Target, the arsenite efflux transporter metallochaperone ArsD: MTTNISSSKQAERPRVQIYDPPMCCPTGLCGPTVDPVLLDIHEAVITLKAEGITVERYMLNSQPYAFFANPEVMKLVREKQMAALPITVVDGRIVKTGAYPTLEELRRELNISQETT

Starting nanobody (VHH), numbered sequentially along the chain rather than by an antibody scheme: QVQLVETGGGLVQPGGSLRLSCTASGFTYDDSIDNWVRQAPGKGLEWLSGIQSTSGDTSYADSVKGRFTISRDNAKNTLYLQMNSLQPDDTAVYFCARIAFLPLGIWLLWRLYWGQGTQVTVSS

The site on ArsD combined a loop running from P21 to C24, a mostly nonpolar patch formed by P22, L60, V77, Q81, M82 and L85, and a helix carrying P64, Y65 and F68. The binder's CDR3 made backbone hydrogen bonds with the loop and covered the patch, while its framework and CDR1 met the helix. Every structure and binding effect described here was computed, not measured.

Step 1 paired the binder substitutions L108->Y and W110->K, and the model predicted severely impaired binding relative to the start. L108 had hydrogen bonded through its backbone to target P22 and rested against target P22 and N61, while W110 had spanned the nonpolar patch. The variant could not be placed reliably on ArsD. A charged lysine would plausibly suit that patch poorly, but its effect could not be separated from the tyrosine's.

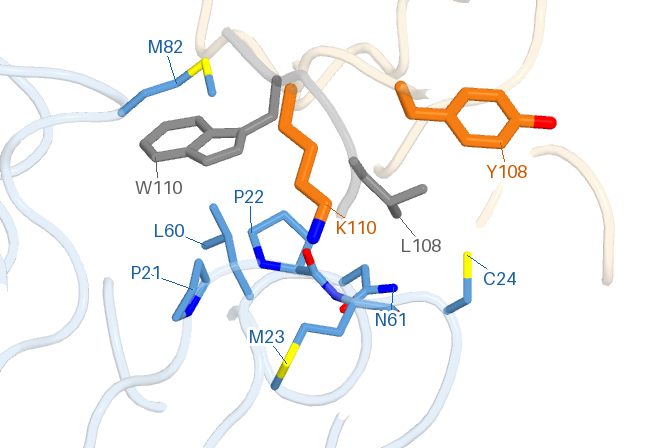
L108->Y and W110->K laid onto the earlier pose near target P22, L60, N61 and M82, with old side chains gray, new ones orange and target residues blue. Here and below, any dashes link polar atoms that lie close in one sampled model; a bond that most other predictions lack is treated as absent in the text.

In step 2, the W107->Y variant was set against the current lead, still the starting design, and its predicted binding was about the same. Tyrosine at this CDR3 position met target P21, M23 and L38, just as tryptophan had. The smaller aromatic ring appeared sufficient to cover these nonpolar side chains, and the lead was unchanged.

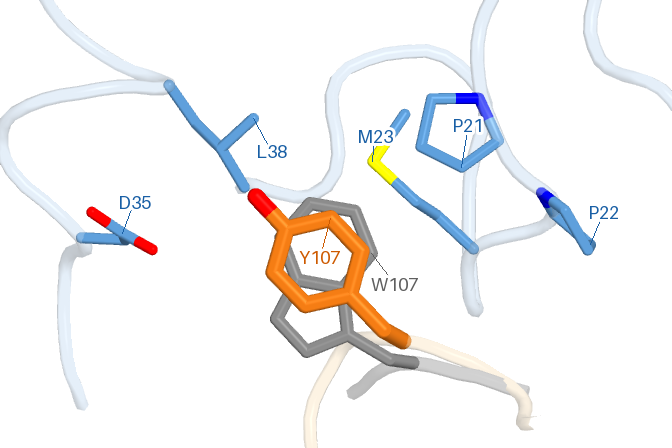
W107->Y beside target P21, M23 and L38.

The computed binding call for step 3, A97->L, was no real change. Both alanine and leucine, at the base of CDR3, lay against target F68. There seemed to be room for a larger aliphatic group beside that ring but no reward for it, so alanine stayed.

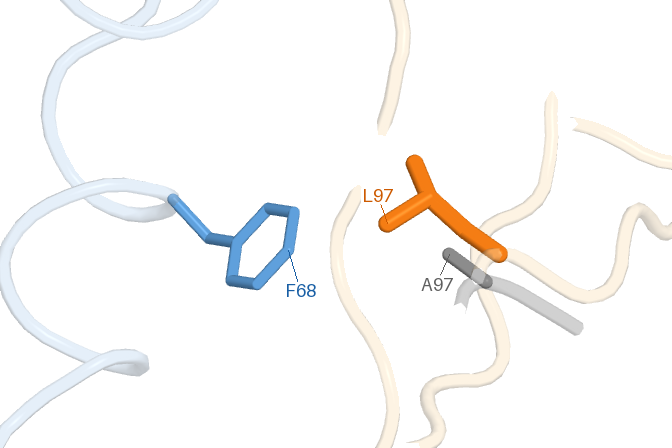
A97->L next to target F68.

Step 4 combined Q52->N in CDR2 with A97->H, and all told the variant was predicted to bind more weakly. Q52 had grazed target N61, whereas the shorter asparagine made no lasting contact. Histidine still met target F68, but binder N35 lost its contact with that ring, and binder L108 gained one with target M23. A polar ring at 97 may have disturbed the packing around target F68, although neither substitution was tested alone.

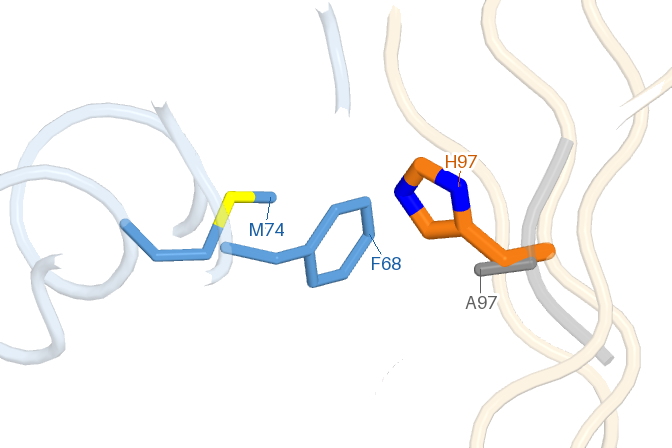
A97->H with target F68 and M74.

Model output for step 5, W110->V, was greatly impaired binding. Tryptophan had reached target P22, L60, V77, Q81, M82 and L85, and with valine no dependable pose emerged. This single substitution showed how much rested on position 110, probably because a short, branched side chain cannot cover the surface that a broad indole ring does.

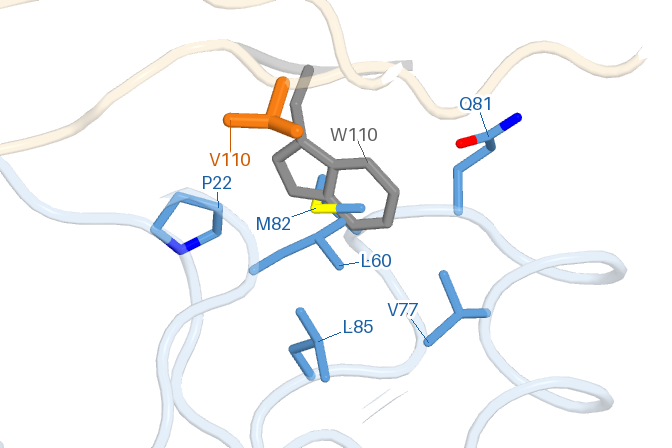
W110->V among target P22, L60, V77, Q81, M82 and L85.

Step 6 compared W110->L with the current lead, and its modelled binding was inferior. Leucine held on to target P22, L60 and M82 but lost V77, Q81 and L85. The penalty was milder than with valine, consistent with a longer nonpolar side chain filling part of the space that tryptophan left.

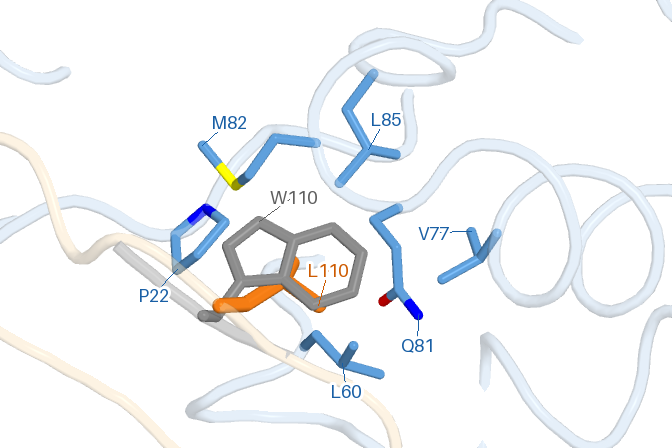
W110->L with target P22, L60, V77, Q81, M82 and L85.

For step 7, F101->L with W107->Y, the predicted call was a gain in binding. Both CDR3 positions kept their partners, with L101 on target P22 and N61, and Y107 on target P21, M23 and L38. Elsewhere, binder I106 picked up target G28 and binder L108 picked up target M23, while binder I33 lost target P64. Since W107->Y alone had been neutral, the gain pointed to F101->L, by itself or in concert with the tyrosine. Less bulk may have let CDR3 settle more closely against the target loop. The double variant became the current lead.

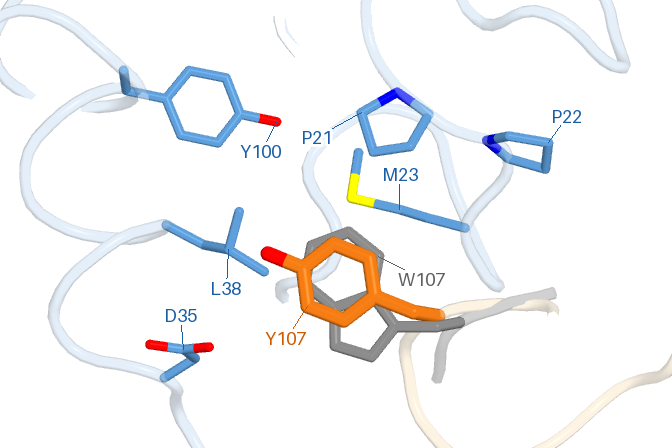
W107->Y near target P21, P22, M23, D35 and L38.

Step 8 repeated W110->V on the new lead, and this variant was expected to bind far more weakly. Where tryptophan had covered the nonpolar patch, valine again left the binder without a reliable placement. The changes at 101 and 107 had evidently not made the large ring dispensable.

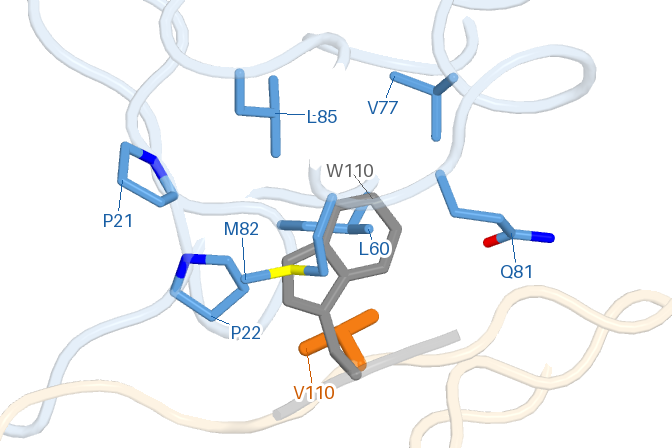
W110->V near target P22, L60, V77, M82 and L85.

Step 9 brought together Y107->W, L109->E and W110->F, for which the model returned essentially unaltered binding. Phenylalanine reached all the target residues that W110 had, suggesting that another aromatic ring could serve there. The restored W107 met target M23 and L38 but not P21, and E109 only brushed target M82, against which leucine had packed. Binder L112 gained target M74, while binder I106 lost target G28. Gains and losses could have cancelled, and the set was not carried forward.

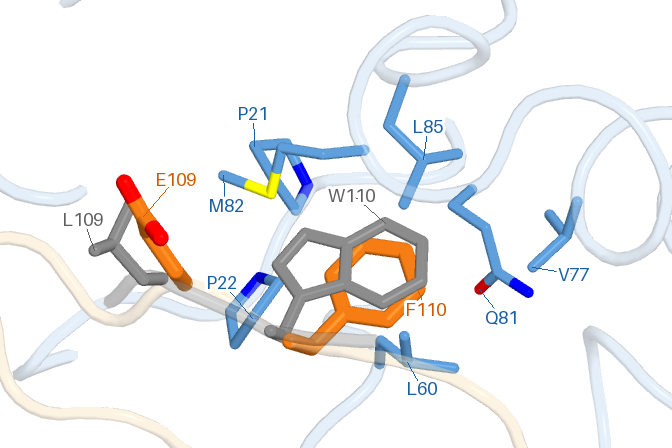
W110->F and L109->E with target P22, L60, V77, Q81, M82 and L85.

In step 10, I106->S with W110->N was weighed against the current lead, and its predicted binding was far inferior. I106, in CDR3, had made a backbone hydrogen bond to target C24 and leaned on target G28, while W110 had occupied the patch. No trustworthy pose was obtained with the small polar replacements. Given the valine results, losing the ring at 110 could have been enough, though serine may have added to the cost.

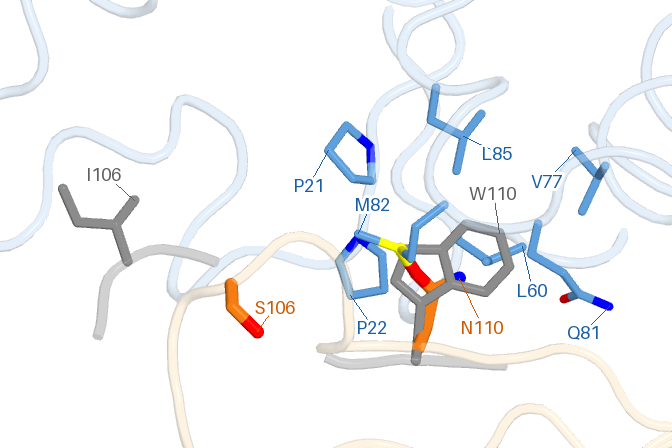
W110->N and I106->S, shown with target P22, L60, V77 and M82.

The computed call for step 11, L102->R, was a binding gain. Neither leucine nor arginine at this CDR3 position stayed in touch with ArsD, so the contacts did not explain the result. Arginine is generally more at home in solvent and can act electrostatically at a distance, but either reason would be conjecture. R102 joined L101 and Y107 in the current lead.

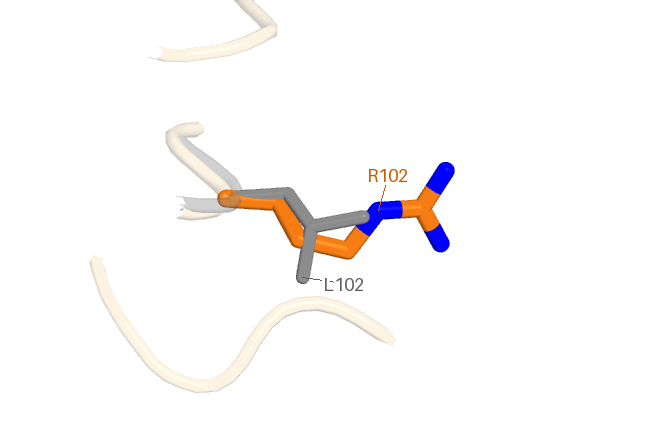
L102->R, with no target residue close enough to be drawn.

Step 12 made the substitution I106->F, and on balance the variant was predicted to bind much as the lead did. Phenylalanine gave up the backbone hydrogen bond to target C24 and the contact with target G28, and lay against target T33 instead. The new contact may have offset the lost ones. Isoleucine was retained.

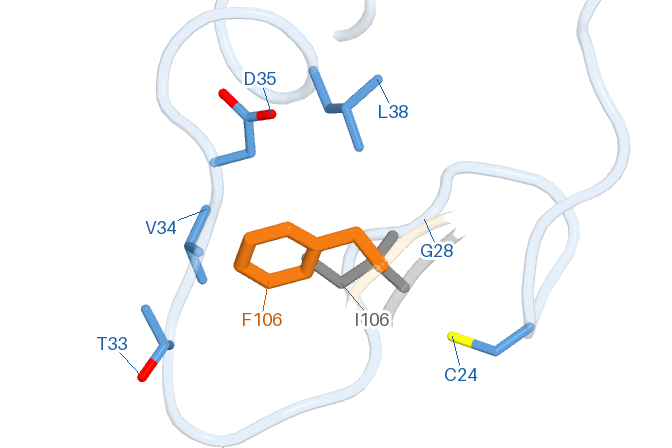
I106->F near target C24, G28 and T33.

For step 13, I106->S with L112->N, the model indicated impaired binding. Serine lost isoleucine's hold on target C24 and G28 and, unlike phenylalanine, found no other partner. Further along CDR3, N112 preserved the backbone hydrogen bond to target Q81 and also touched target V77. The visible losses were therefore at 106, where a bulky side chain may help seat the loop, but a contribution from 112 could not be excluded.

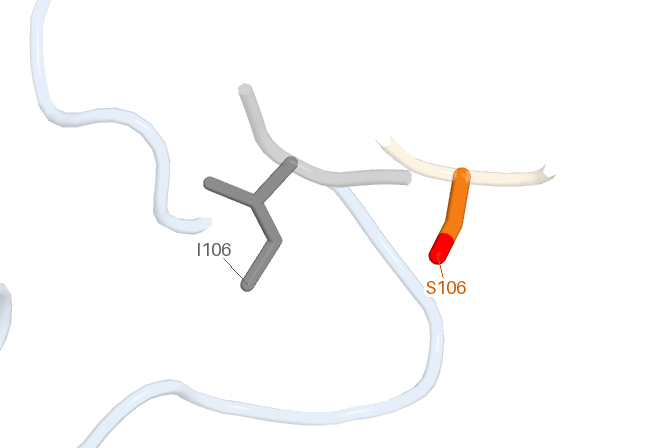
I106->S, with the old binder laid onto the new pose and no target residue near enough to be drawn.

Step 14 set a variant carrying Y29->W, L108->F and L109->E against the current lead, and its computed binding was superior. Position 29, in CDR1, had no persistent contact with ArsD before or after. F108 kept leucine's backbone hydrogen bond to target P22 and its packing against target P22 and M23. As in step 9, E109 only skimmed target M82, binder L112 gained target M74, and binder I106 lost target G28. Aromatic rings often pack well against proline and methionine, which made F108 a plausible contributor, but no variant isolated it. All three substitutions entered the current lead.

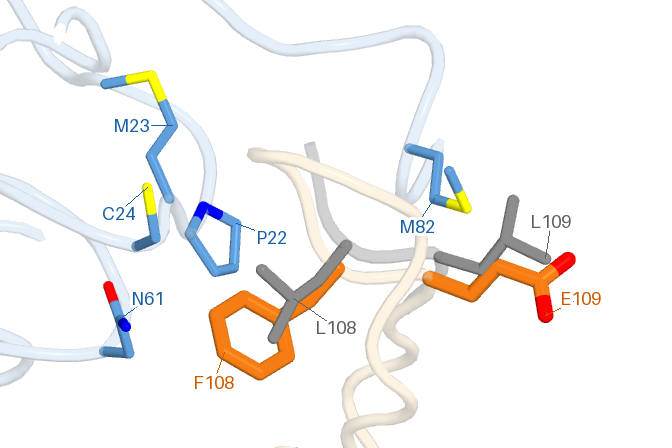
L108->F and L109->E beside target P22, M23, C24, N61 and M82.

The predicted binding call for step 15, S59->D, was no appreciable change. This CDR2 position had no stable partner on ArsD as either serine or aspartate, so the added negative charge presumably had little to act on. Serine stayed.

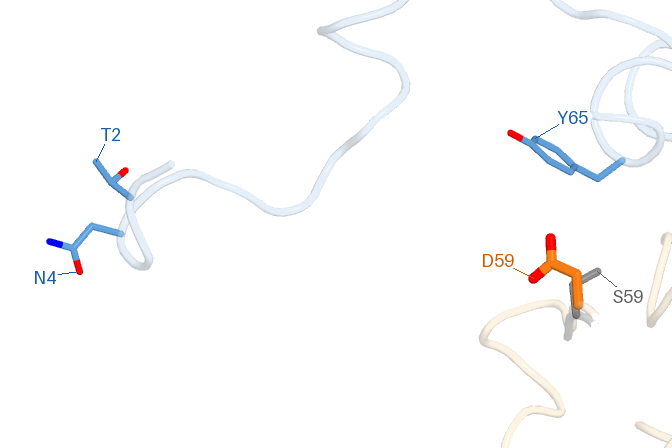
S59->D with target T2, N4 and Y65.

Step 16 paired I106->P with W110->M, and overall the variant was modelled as binding much more weakly. I106 had packed against target C24 and hydrogen bonded to its backbone, whereas proline, which lacks an amide hydrogen and restricts the chain, scarcely reached it. Methionine kept target P22, L60, Q81 and M82 but missed V77 and L85. Weakened contact with both the loop and the patch could account for the large drop, though the share of each was unknown.

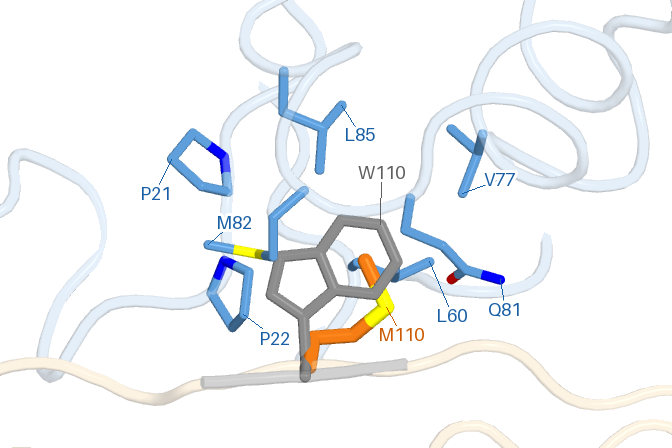
W110->M among target P22, L60, V77, Q81, M82 and L85.

Model output for step 17, which combined Q52->L, F108->L and E109->D, was sharply impaired binding. L52 made only glancing contact with target N61, as glutamine had, and with target P64. L108 kept the backbone hydrogen bond and the packing on target P22 and M23 while adding target N61, and D109 remained at the fringe of target M82. Binder I106 shifted its packing from target C24 to G28, and binder L112 from target M74 to R78. These modest rearrangements did not explain so large a loss, and the set was dropped.

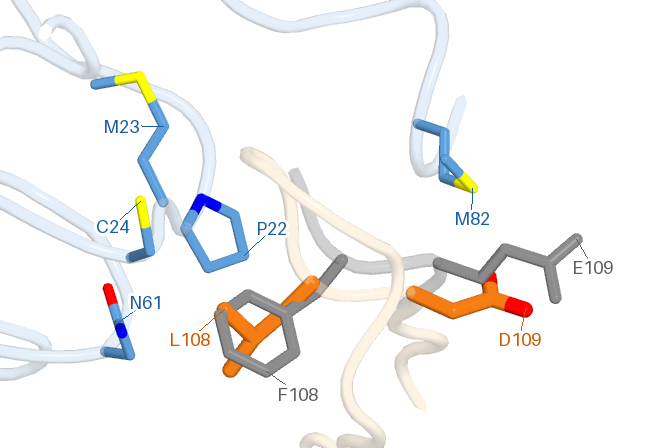
F108->L and E109->D near target P22, M23, C24, N61 and M82.

The best design overall was the lead from step 14, which carried Y29->W, F101->L, L102->R, W107->Y, L108->F and L109->E. Its interface was modelled with confidence, and its predicted binding was far better than that of the start.

Final sequence: QVQLVETGGGLVQPGGSLRLSCTASGFTWDDSIDNWVRQAPGKGLEWLSGIQSTSGDTSYADSVKGRFTISRDNAKNTLYLQMNSLQPDDTAVYFCARIALRPLGIYFEWRLYWGQGTQVTVSS

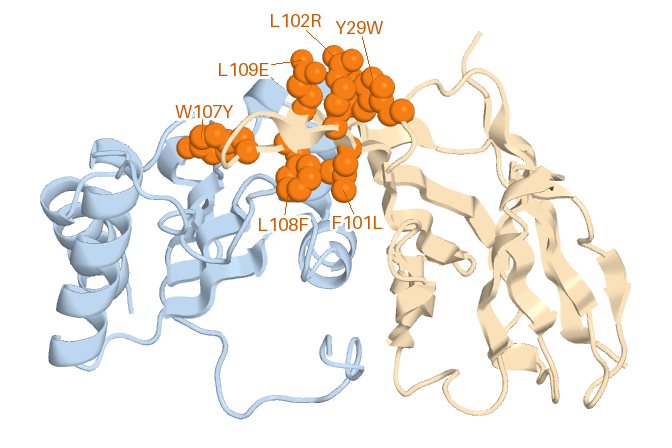
The whole final complex, with ArsD in pale blue, the binder in pale orange and the side chains that differ from the start as orange spheres.

Against ArsD, the predictions favored above all a large aromatic side chain at binder position 110, covering target P22, L60, V77, Q81, M82 and L85. Tryptophan filled that role, and phenylalanine was tolerated in one combination. They also favored a CDR3 lying along the target loop, with backbone hydrogen bonds from binder 106 to target C24 and from binder 108 to target P22. Position 106 suited a bulky nonpolar residue, with phenylalanine matching isoleucine even without the hydrogen bond. Position 107 accepted tyrosine or tryptophan, and leucine was preferred to phenylalanine at 101 alongside Y107. Binder F108 and E109 were favored as part of a set with W29, and R102 helped without a steady contact. Around target F68, binder N35, V37, W47 and W114 supplied packing that was never varied, and alanine was enough at 97.

The predictions argued against valine or leucine at 110, and every combination placing lysine, asparagine or methionine there fared far worse. With less certainty about the individual cause, they also disfavored the combinations containing serine or proline at 106, the pairing of N52 with H97, and the set of L52, L108 and D109.